Biochemist: The target is an archaeal ArsR family transcriptional regulator: MKRGFMLGKTETGVLRLVAKGSSEEDVIRCMLGEGLASSRHIVKEAINRLIEKKFIKRIDDELELTEVGEKTVDVLKG

The starting nanobody, numbered sequentially along its chain, is: QVQLVESGGGLVQAGGSLRLSCAASGSLFGFGRVGWYRQAPGKQRELVAAIFIGDRINYADSVKGRFTLSRDNAKNTVYLQMNSLKPEDTAVYYCNVEMVNDYWGQGTQVTVSS

Predicted starting complex, target first:
């Protein structure tokens, strides 16, 4: 469990969907459909930030959680 | 944003069949973990069947071989085919979709008489 950790609401939503095995397109569509992001661009930016922060990684055009990402999702579930 | 409507419940004799439907408003039904739970009076809600990403399906031991879960993403609908029904299957059945948020239907009553 990582203390002091902060992600924005969009990043949190993306991370949780990646944890469920969602493809990038599914992440975008879910975030837009649930009203958690206003545009595809916003979701793509959140994905890029999570990659830069090393919470997720891109493998063969798929999104996967890193070890840090997995631990973060466990904390978010409580 | 997402609303779930269950239908198909009712009264049926033991050994009979029912098909439950869960329809989602909007086009996002196929992206989350989708499942059916049930709750009998005085008991805790329990998982009946769920579809995970990659179309893996998990059933409670008590319904294996009798219930079949399927998904029609084009119609934003999940079906639970319930065969060989027993009085012990009597409960309110709830549809659940887990996306970023959790969504629940209103429930549909299934009553199995002997």
């Amino acid at each position: 469990m990582k203390r002091g950790f902060m992600l924005g609401k969009t990043e949190t939503g993306v991370l949780r969907l990646v944890a469920k095995g969602s493809s990038e397109e599914d992440v975008i569509r879910c975030m837009l459909g649930e009203g958690l992001a206003s545009s595809r661009h916003i979701v793509k930016e959140a994905i890029n930030r999570l990659i830069e922060k090393k919470f997720i990684k891109r493998i063969d055009d798929e999104l996967e959680l890193t070890e840090v990402g997995e631990k973060t999702v466990d904390v978010l579930k409580g | 944003q997402v609303q779930l409507v269950e239908s198909g419940g009712g009264l049926v004799q033991a050994g009979g069949s029912l098909r439950l439907s869960c329809a989602a408003s909007g086009s996002l039904f196929g992206f989350g973990r989708v499942g059916w739970y049930r709750q009998a009076p005085g008991k805790q809600r329990e998982l009946v069947a769920a579809i995970f990403i990659g179309d893996r399906i998990n059933y409670a031991d008590s319904v294996k071989g009798r219930f079949t879960l399927s998904r029609d993403n084009a119609k934003n609908t999940v079906y639970l085919q319930m065969n060989s029904l027993k009085p012990e299957d009597t409960a309110v059945y709830y549809c659940n979709v887990e996306m970023v948020n959790d969504y629940w239907g209103q429930g549909t009553q299934v009553t199995v008489s002997s």

Structural biologist: Every structure and every effect on binding here comes from computational prediction, not measurement.

Biochemist: Predict the consequence of Met99Arg, in the binder's CDR3, for target engagement.

Structural biologist: Probably weaker engagement. Neither version settles into a reliable position on the target, so contacts cannot explain the drop. The starting design remains the incumbent.

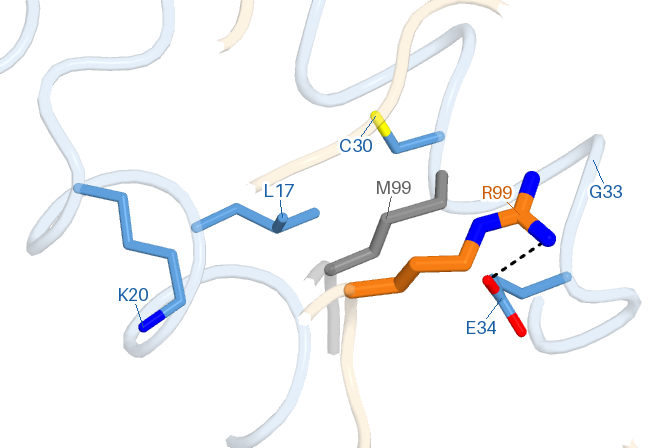
Met99Arg near target Lys20, Cys30 and Glu34, with the old side chain gray, the new one orange and target residues blue. These views use one predicted model apiece and draw its polar contacts as dashes; the description keeps to bonds found in a majority of the models.

Biochemist: Does Asn101Arg, also in CDR3, reduce the binder's affinity?

Structural biologist: Yes, it is predicted to. Placement is still uncertain, so I cannot tie the loss to any contact. The incumbent stays.

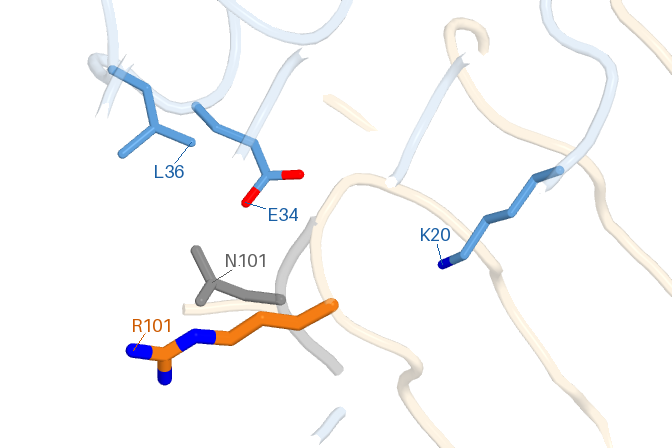
Asn101Arg with target Lys20, Glu34 and Leu36.

Biochemist: Give me a call on Met99Asp: keep, cut, or indifferent?

Structural biologist: Cut; predicted binding worsens. Neither charge helps at position 99 in this background, and without a dependable complex the reason is unclear.

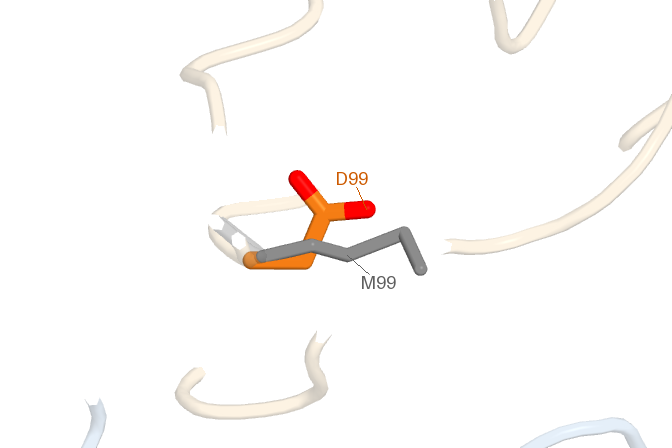
Met99Asp, with the old binder laid onto the new pose and no target residue close enough to draw.

Biochemist: What happens to binding with Ser27Tyr and Gly32Leu together in CDR1?

Structural biologist: It likely goes up, making this the incumbent. A credible pose emerges, with the binder's Leu32 against the target's helical residues Leu17, Lys20 and Cys30, while Tyr27 only grazes target Gly33. Leucine offers a hydrophobic surface that glycine lacks and may anchor the loop, though this round cannot separate the two mutations.

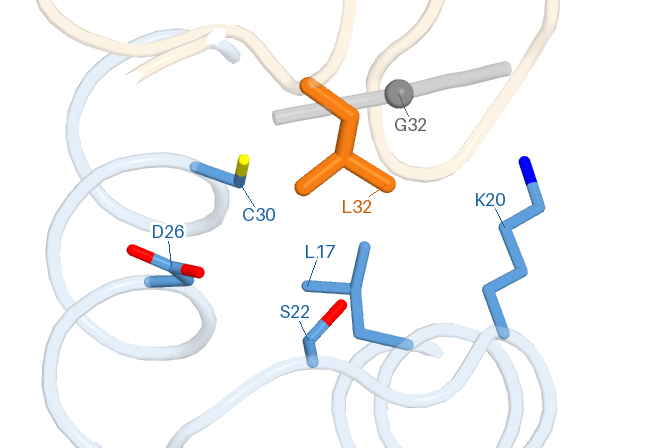
Gly32Leu with target Leu17, Lys20, Asp26 and Cys30.

Biochemist: What consequence does Asn101Tyr have for binding?

Structural biologist: Essentially none is predicted, so the incumbent keeps asparagine. That residue hydrogen-bonds to target Arg16 and Glu34, whereas tyrosine rests against Arg16. The new packing may roughly offset the lost hydrogen bonds.

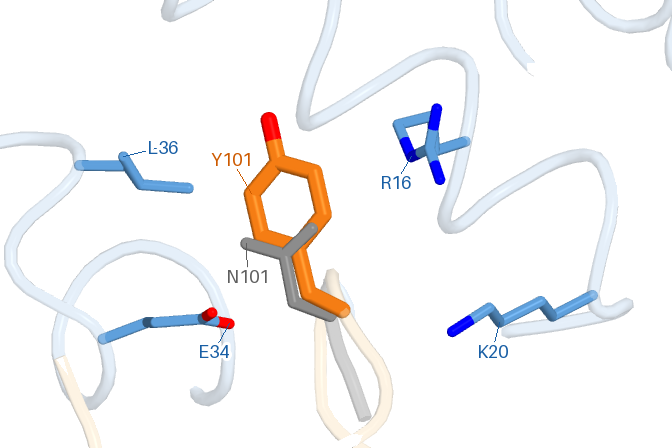
Asn101Tyr with target Arg16, Lys20, Glu34 and Leu36.

Biochemist: Predict how Ile53Trp, in CDR2, affects engagement.

Structural biologist: Probably stronger engagement, and it joins the incumbent. Isoleucine touches target Asp26; tryptophan lies against target Arg29 instead. The binder's Phe29 also comes to rest on that arginine, and the backbone of its Phe31 hydrogen-bonds to it. A broad aromatic ring suits arginine's long, flat-ended side chain, and may help gather both loops around it.

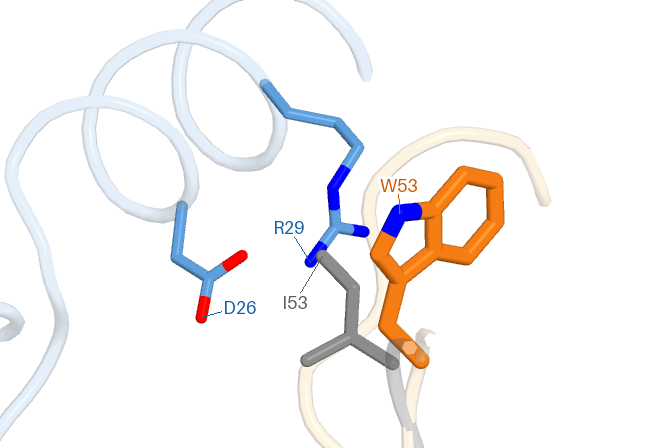
Ile53Trp with target Asp26 and Arg29.

Biochemist: With Trp53 in place, does Asn101Tyr reduce affinity?

Structural biologist: No, it raises predicted affinity, and we carry it forward. Tyrosine again trades hydrogen bonds to target Arg16 and Glu34 for packing against Arg16, but now the binder's Val100 also reaches target Cys30. Perhaps Trp53 shifts the pose enough for the ring to help seat CDR3. A mutation's value can depend on its background.

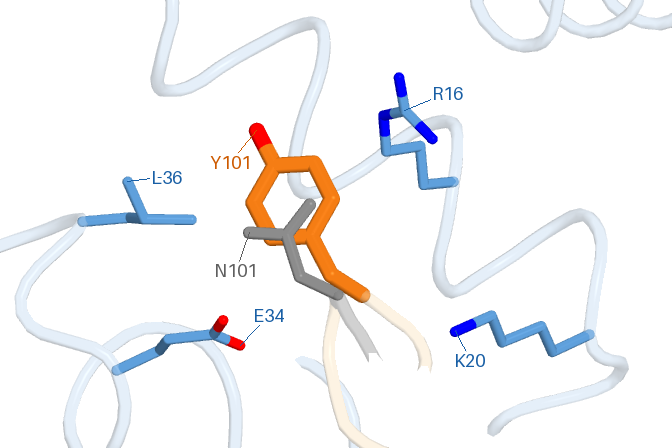
Asn101Tyr in the Trp53 background, with target Arg16, Lys20, Glu34 and Leu36.

Biochemist: Keep, cut, or indifferent on Phe31Ala in CDR1?

Structural biologist: Cut; modelled binding worsens. The backbone hydrogen bond to target Arg29 disappears, and alanine makes no lasting contact. The binder's Phe29 leaves target Gly33, and its Leu32 leaves Asp26 and Cys30. Binder Tyr27, Met99 and Tyr101 pick up contacts, apparently too little to compensate. Since Phe31 binds through its backbone, I infer that its ring supports the loop's shape.

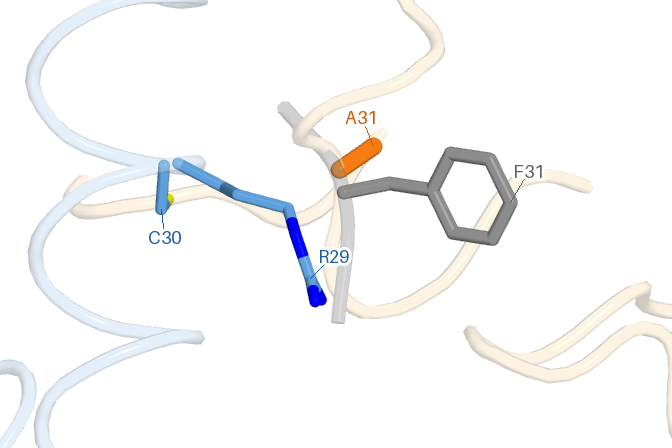
Phe31Ala with target Arg29 and Cys30.

Biochemist: What happens to binding in the Tyr101Gln variant?

Structural biologist: It likely goes down sharply, so tyrosine stays. Glutamine gives up the packing against target Arg16 and merely brushes Lys20 and Glu34, while the binder's Val100 loses target Cys30. A flexible amide seems a poor replacement for the ring's flat face.

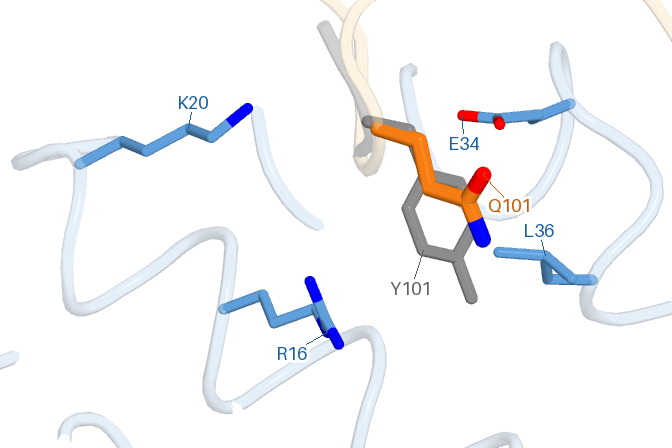
Tyr101Gln with target Arg16, Lys20, Glu34 and Leu36.

Biochemist: What consequence does Tyr101Ser have?

Structural biologist: Predicted binding becomes much weaker, and the incumbent holds. Serine only skims target Arg16, Lys20 and Glu34. The binder's Phe29, Val100 and Tyr103 lose their packing against target Arg29, Cys30 and Glu34, respectively. A hydroxyl without the ring appears insufficient, and the loosening spreads into CDR1.

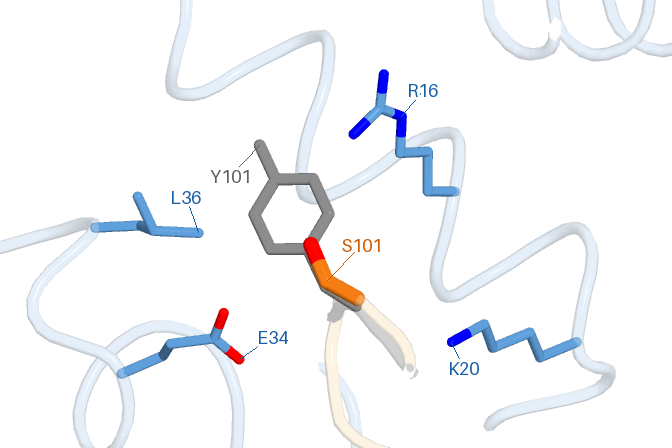
Tyr101Ser with target Arg16, Lys20, Glu34 and Leu36.

Biochemist: Predict the consequence of Leu32Ile together with Met99Gln.

Structural biologist: Probably far weaker engagement, so neither is kept. Isoleucine retains target Leu17 and Lys20 but misses Asp26 and Cys30, which leucine reaches. Glutamine preserves methionine's backbone hydrogen bond to target Lys20 and its contact with Glu34. Binder Phe29, Val100 and Tyr103 lose the same packing as in the previous round. Isoleucine's branching near the backbone may fit poorly, but either mutation could be responsible.

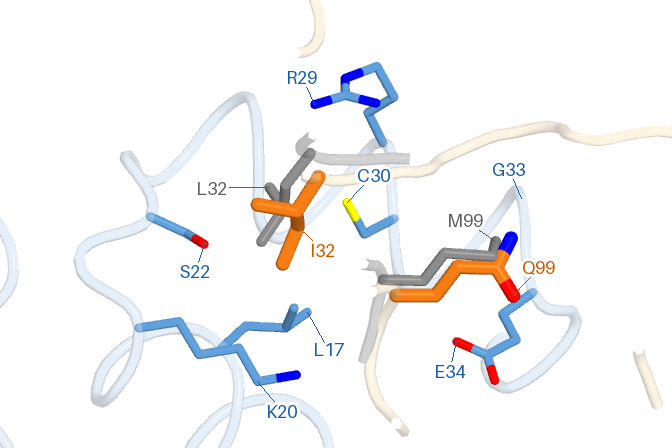
Leu32Ile and Met99Gln with target Leu17, Lys20, Cys30 and Glu34.

Biochemist: Does Tyr101Trp reduce affinity?

Structural biologist: Yes, in the prediction, though less severely than glutamine or serine. Tryptophan still lies against target Arg16, and the binder's Val100 gains a backbone hydrogen bond to that arginine but loses Cys30. An aromatic ring seems useful here, yet the larger one may displace its neighbor. We keep tyrosine.

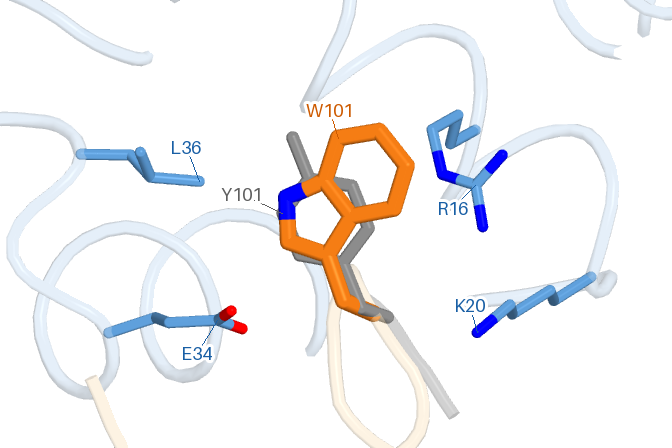
Tyr101Trp with target Arg16, Lys20, Glu34 and Leu36.

Biochemist: Give me a call on Tyr27Ser with Met99Arg.

Structural biologist: Keep; predicted binding improves, and this becomes the incumbent. Neither residue at binder position 27 holds a steady contact. Arg99 retains methionine's backbone hydrogen bond to target Lys20 and its packing against Glu34. It adds a salt bridge to Glu34, contact with Cys30 and Gly33, and a hydrogen bond to Gly33's backbone. The binder's Val100 gains target Met31 and its Tyr101 gains Glu34 and Leu36, although Leu32 lets go of Lys20.

Arginine's reach and charge plausibly suit this acidic helix end, but the paired reversion prevents assigning it sole credit. Its different showing in the first round may reflect the lack of an established pose then.

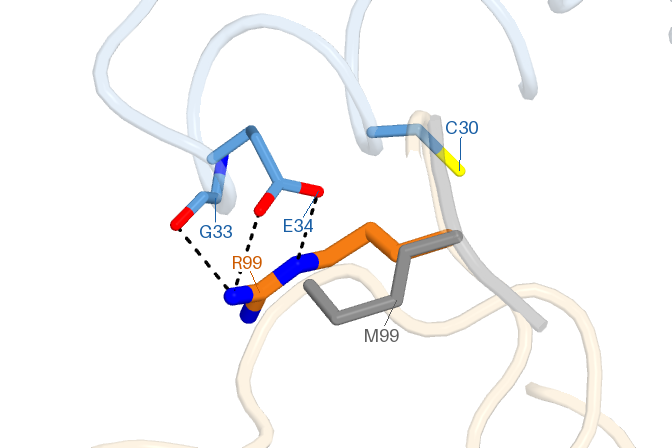
Met99Arg with target Cys30, Gly33 and Glu34.

Biochemist: What happens to binding with Leu32Trp and Val100Trp?

Structural biologist: It likely falls steeply, and both are dropped. In the incumbent, Leu32 meets target Asp26 and Cys30. Val100 nestles among target Gly13, Arg16, Leu17, Cys30, Met31, Glu34 and Leu36, with backbone hydrogen bonds to Lys20 and Glu34. The variant has no trustworthy placement. Tryptophan probably overfills such an enclosed site, though either mutation could do the damage.

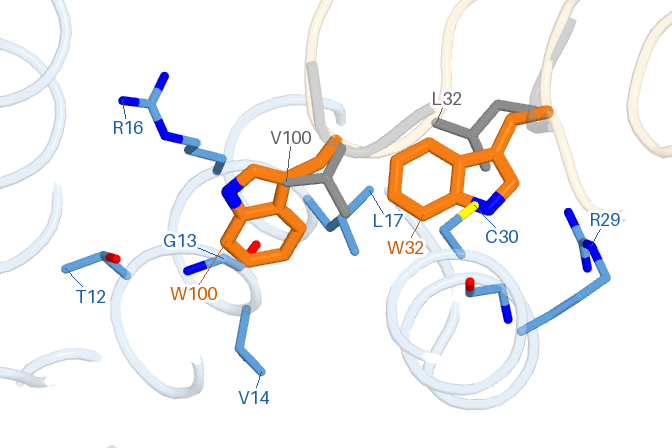
Val100Trp and Leu32Trp, with the variant laid onto the earlier design's pose near target Gly13, Arg16, Leu17, Asp26 and Cys30.

Biochemist: What consequence do Glu98Phe and Asp102Arg, both in CDR3, have for binding?

Structural biologist: Binding is predicted to become much weaker, so the incumbent stands. The binder's Glu98 and Asp102 both form salt bridges with target Lys20, and Glu98 also lies along it. The mutations remove both negative charges and introduce a positive one, and the pose becomes unreliable. Lost charge pairing is a reasonable inference, but their separate effects are unknown.

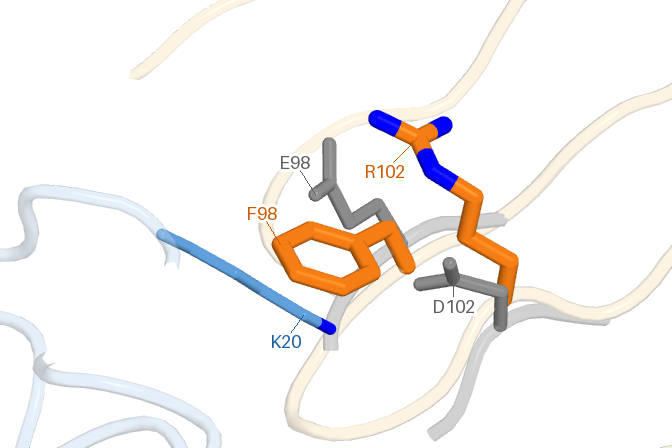
Glu98Phe and Asp102Arg, with the variant laid onto the earlier design's pose beside target Lys20.

Biochemist: Predict the consequence of Glu98Asp with Tyr101Leu.

Structural biologist: Probably far weaker engagement, and neither is kept. The incumbent's Glu98 pairs with target Lys20 and its Tyr101 contacts Arg16, Glu34 and Leu36, whereas the variant cannot be placed with confidence. Aspartate keeps the charge but shortens the reach, and leucine is hydrophobic but lacks a flat ring. Either difference could matter.

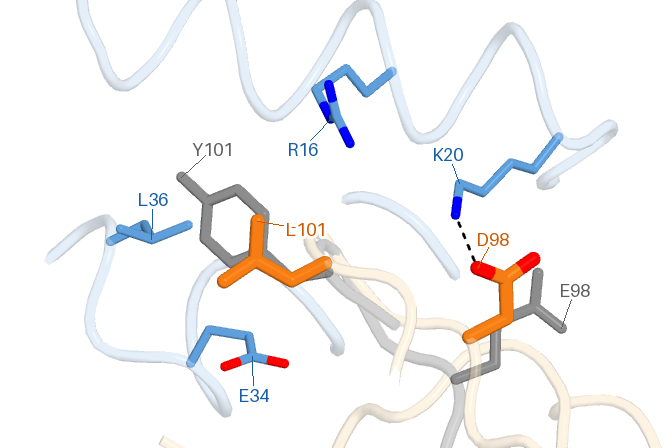
Tyr101Leu and Glu98Asp with target Arg16, Lys20, Glu34 and Leu36.

Biochemist: Which design is best overall?

Structural biologist: The one carrying Gly32Leu, Ile53Trp, Met99Arg and Asn101Tyr, with position 27 back to serine. It is predicted to bind far better than the start, with a confidently modelled interface.

Its sequence is: QVQLVESGGGLVQAGGSLRLSCAASGSLFGFLRVGWYRQAPGKQRELVAAIFWGDRINYADSVKGRFTLSRDNAKNTVYLQMNSLKPEDTAVYYCNVERVYDYWGQGTQVTVSS

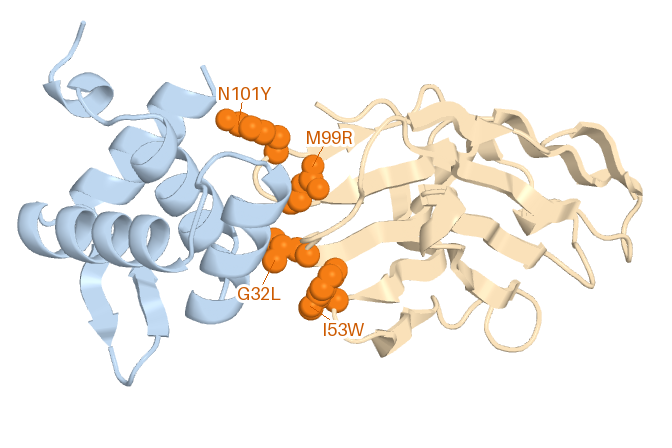
The whole final complex, with the target pale blue, the binder pale orange and side chains that differ from the start as orange spheres.

Biochemist: What does this target want from a binder?

Structural biologist: The predictions favor a compact hydrophobic center ringed by aromatic and charged residues. The binder's Val100 fills the hollow around target Leu17, Cys30 and Met31, with Leu32 also against Cys30. Aromatic side chains suit the target's arginines: Tyr101 at Arg16, and Trp53 and Phe29 at Arg29, with Phe31 probably supporting CDR1. Acidic Glu98 and Asp102 complement target Lys20, while the long, basic Arg99 and the hydrogen-bonding Tyr103 engage target Glu34.

The predictions disfavor alanine at binder position 31, and glutamine, serine or the bulkier tryptophan in place of Tyr101. From paired mutations, and so less certainly, they also argue against enlarging positions 32 and 100, swapping Leu32 for isoleucine, or shortening or removing the acids that face the target's lysine.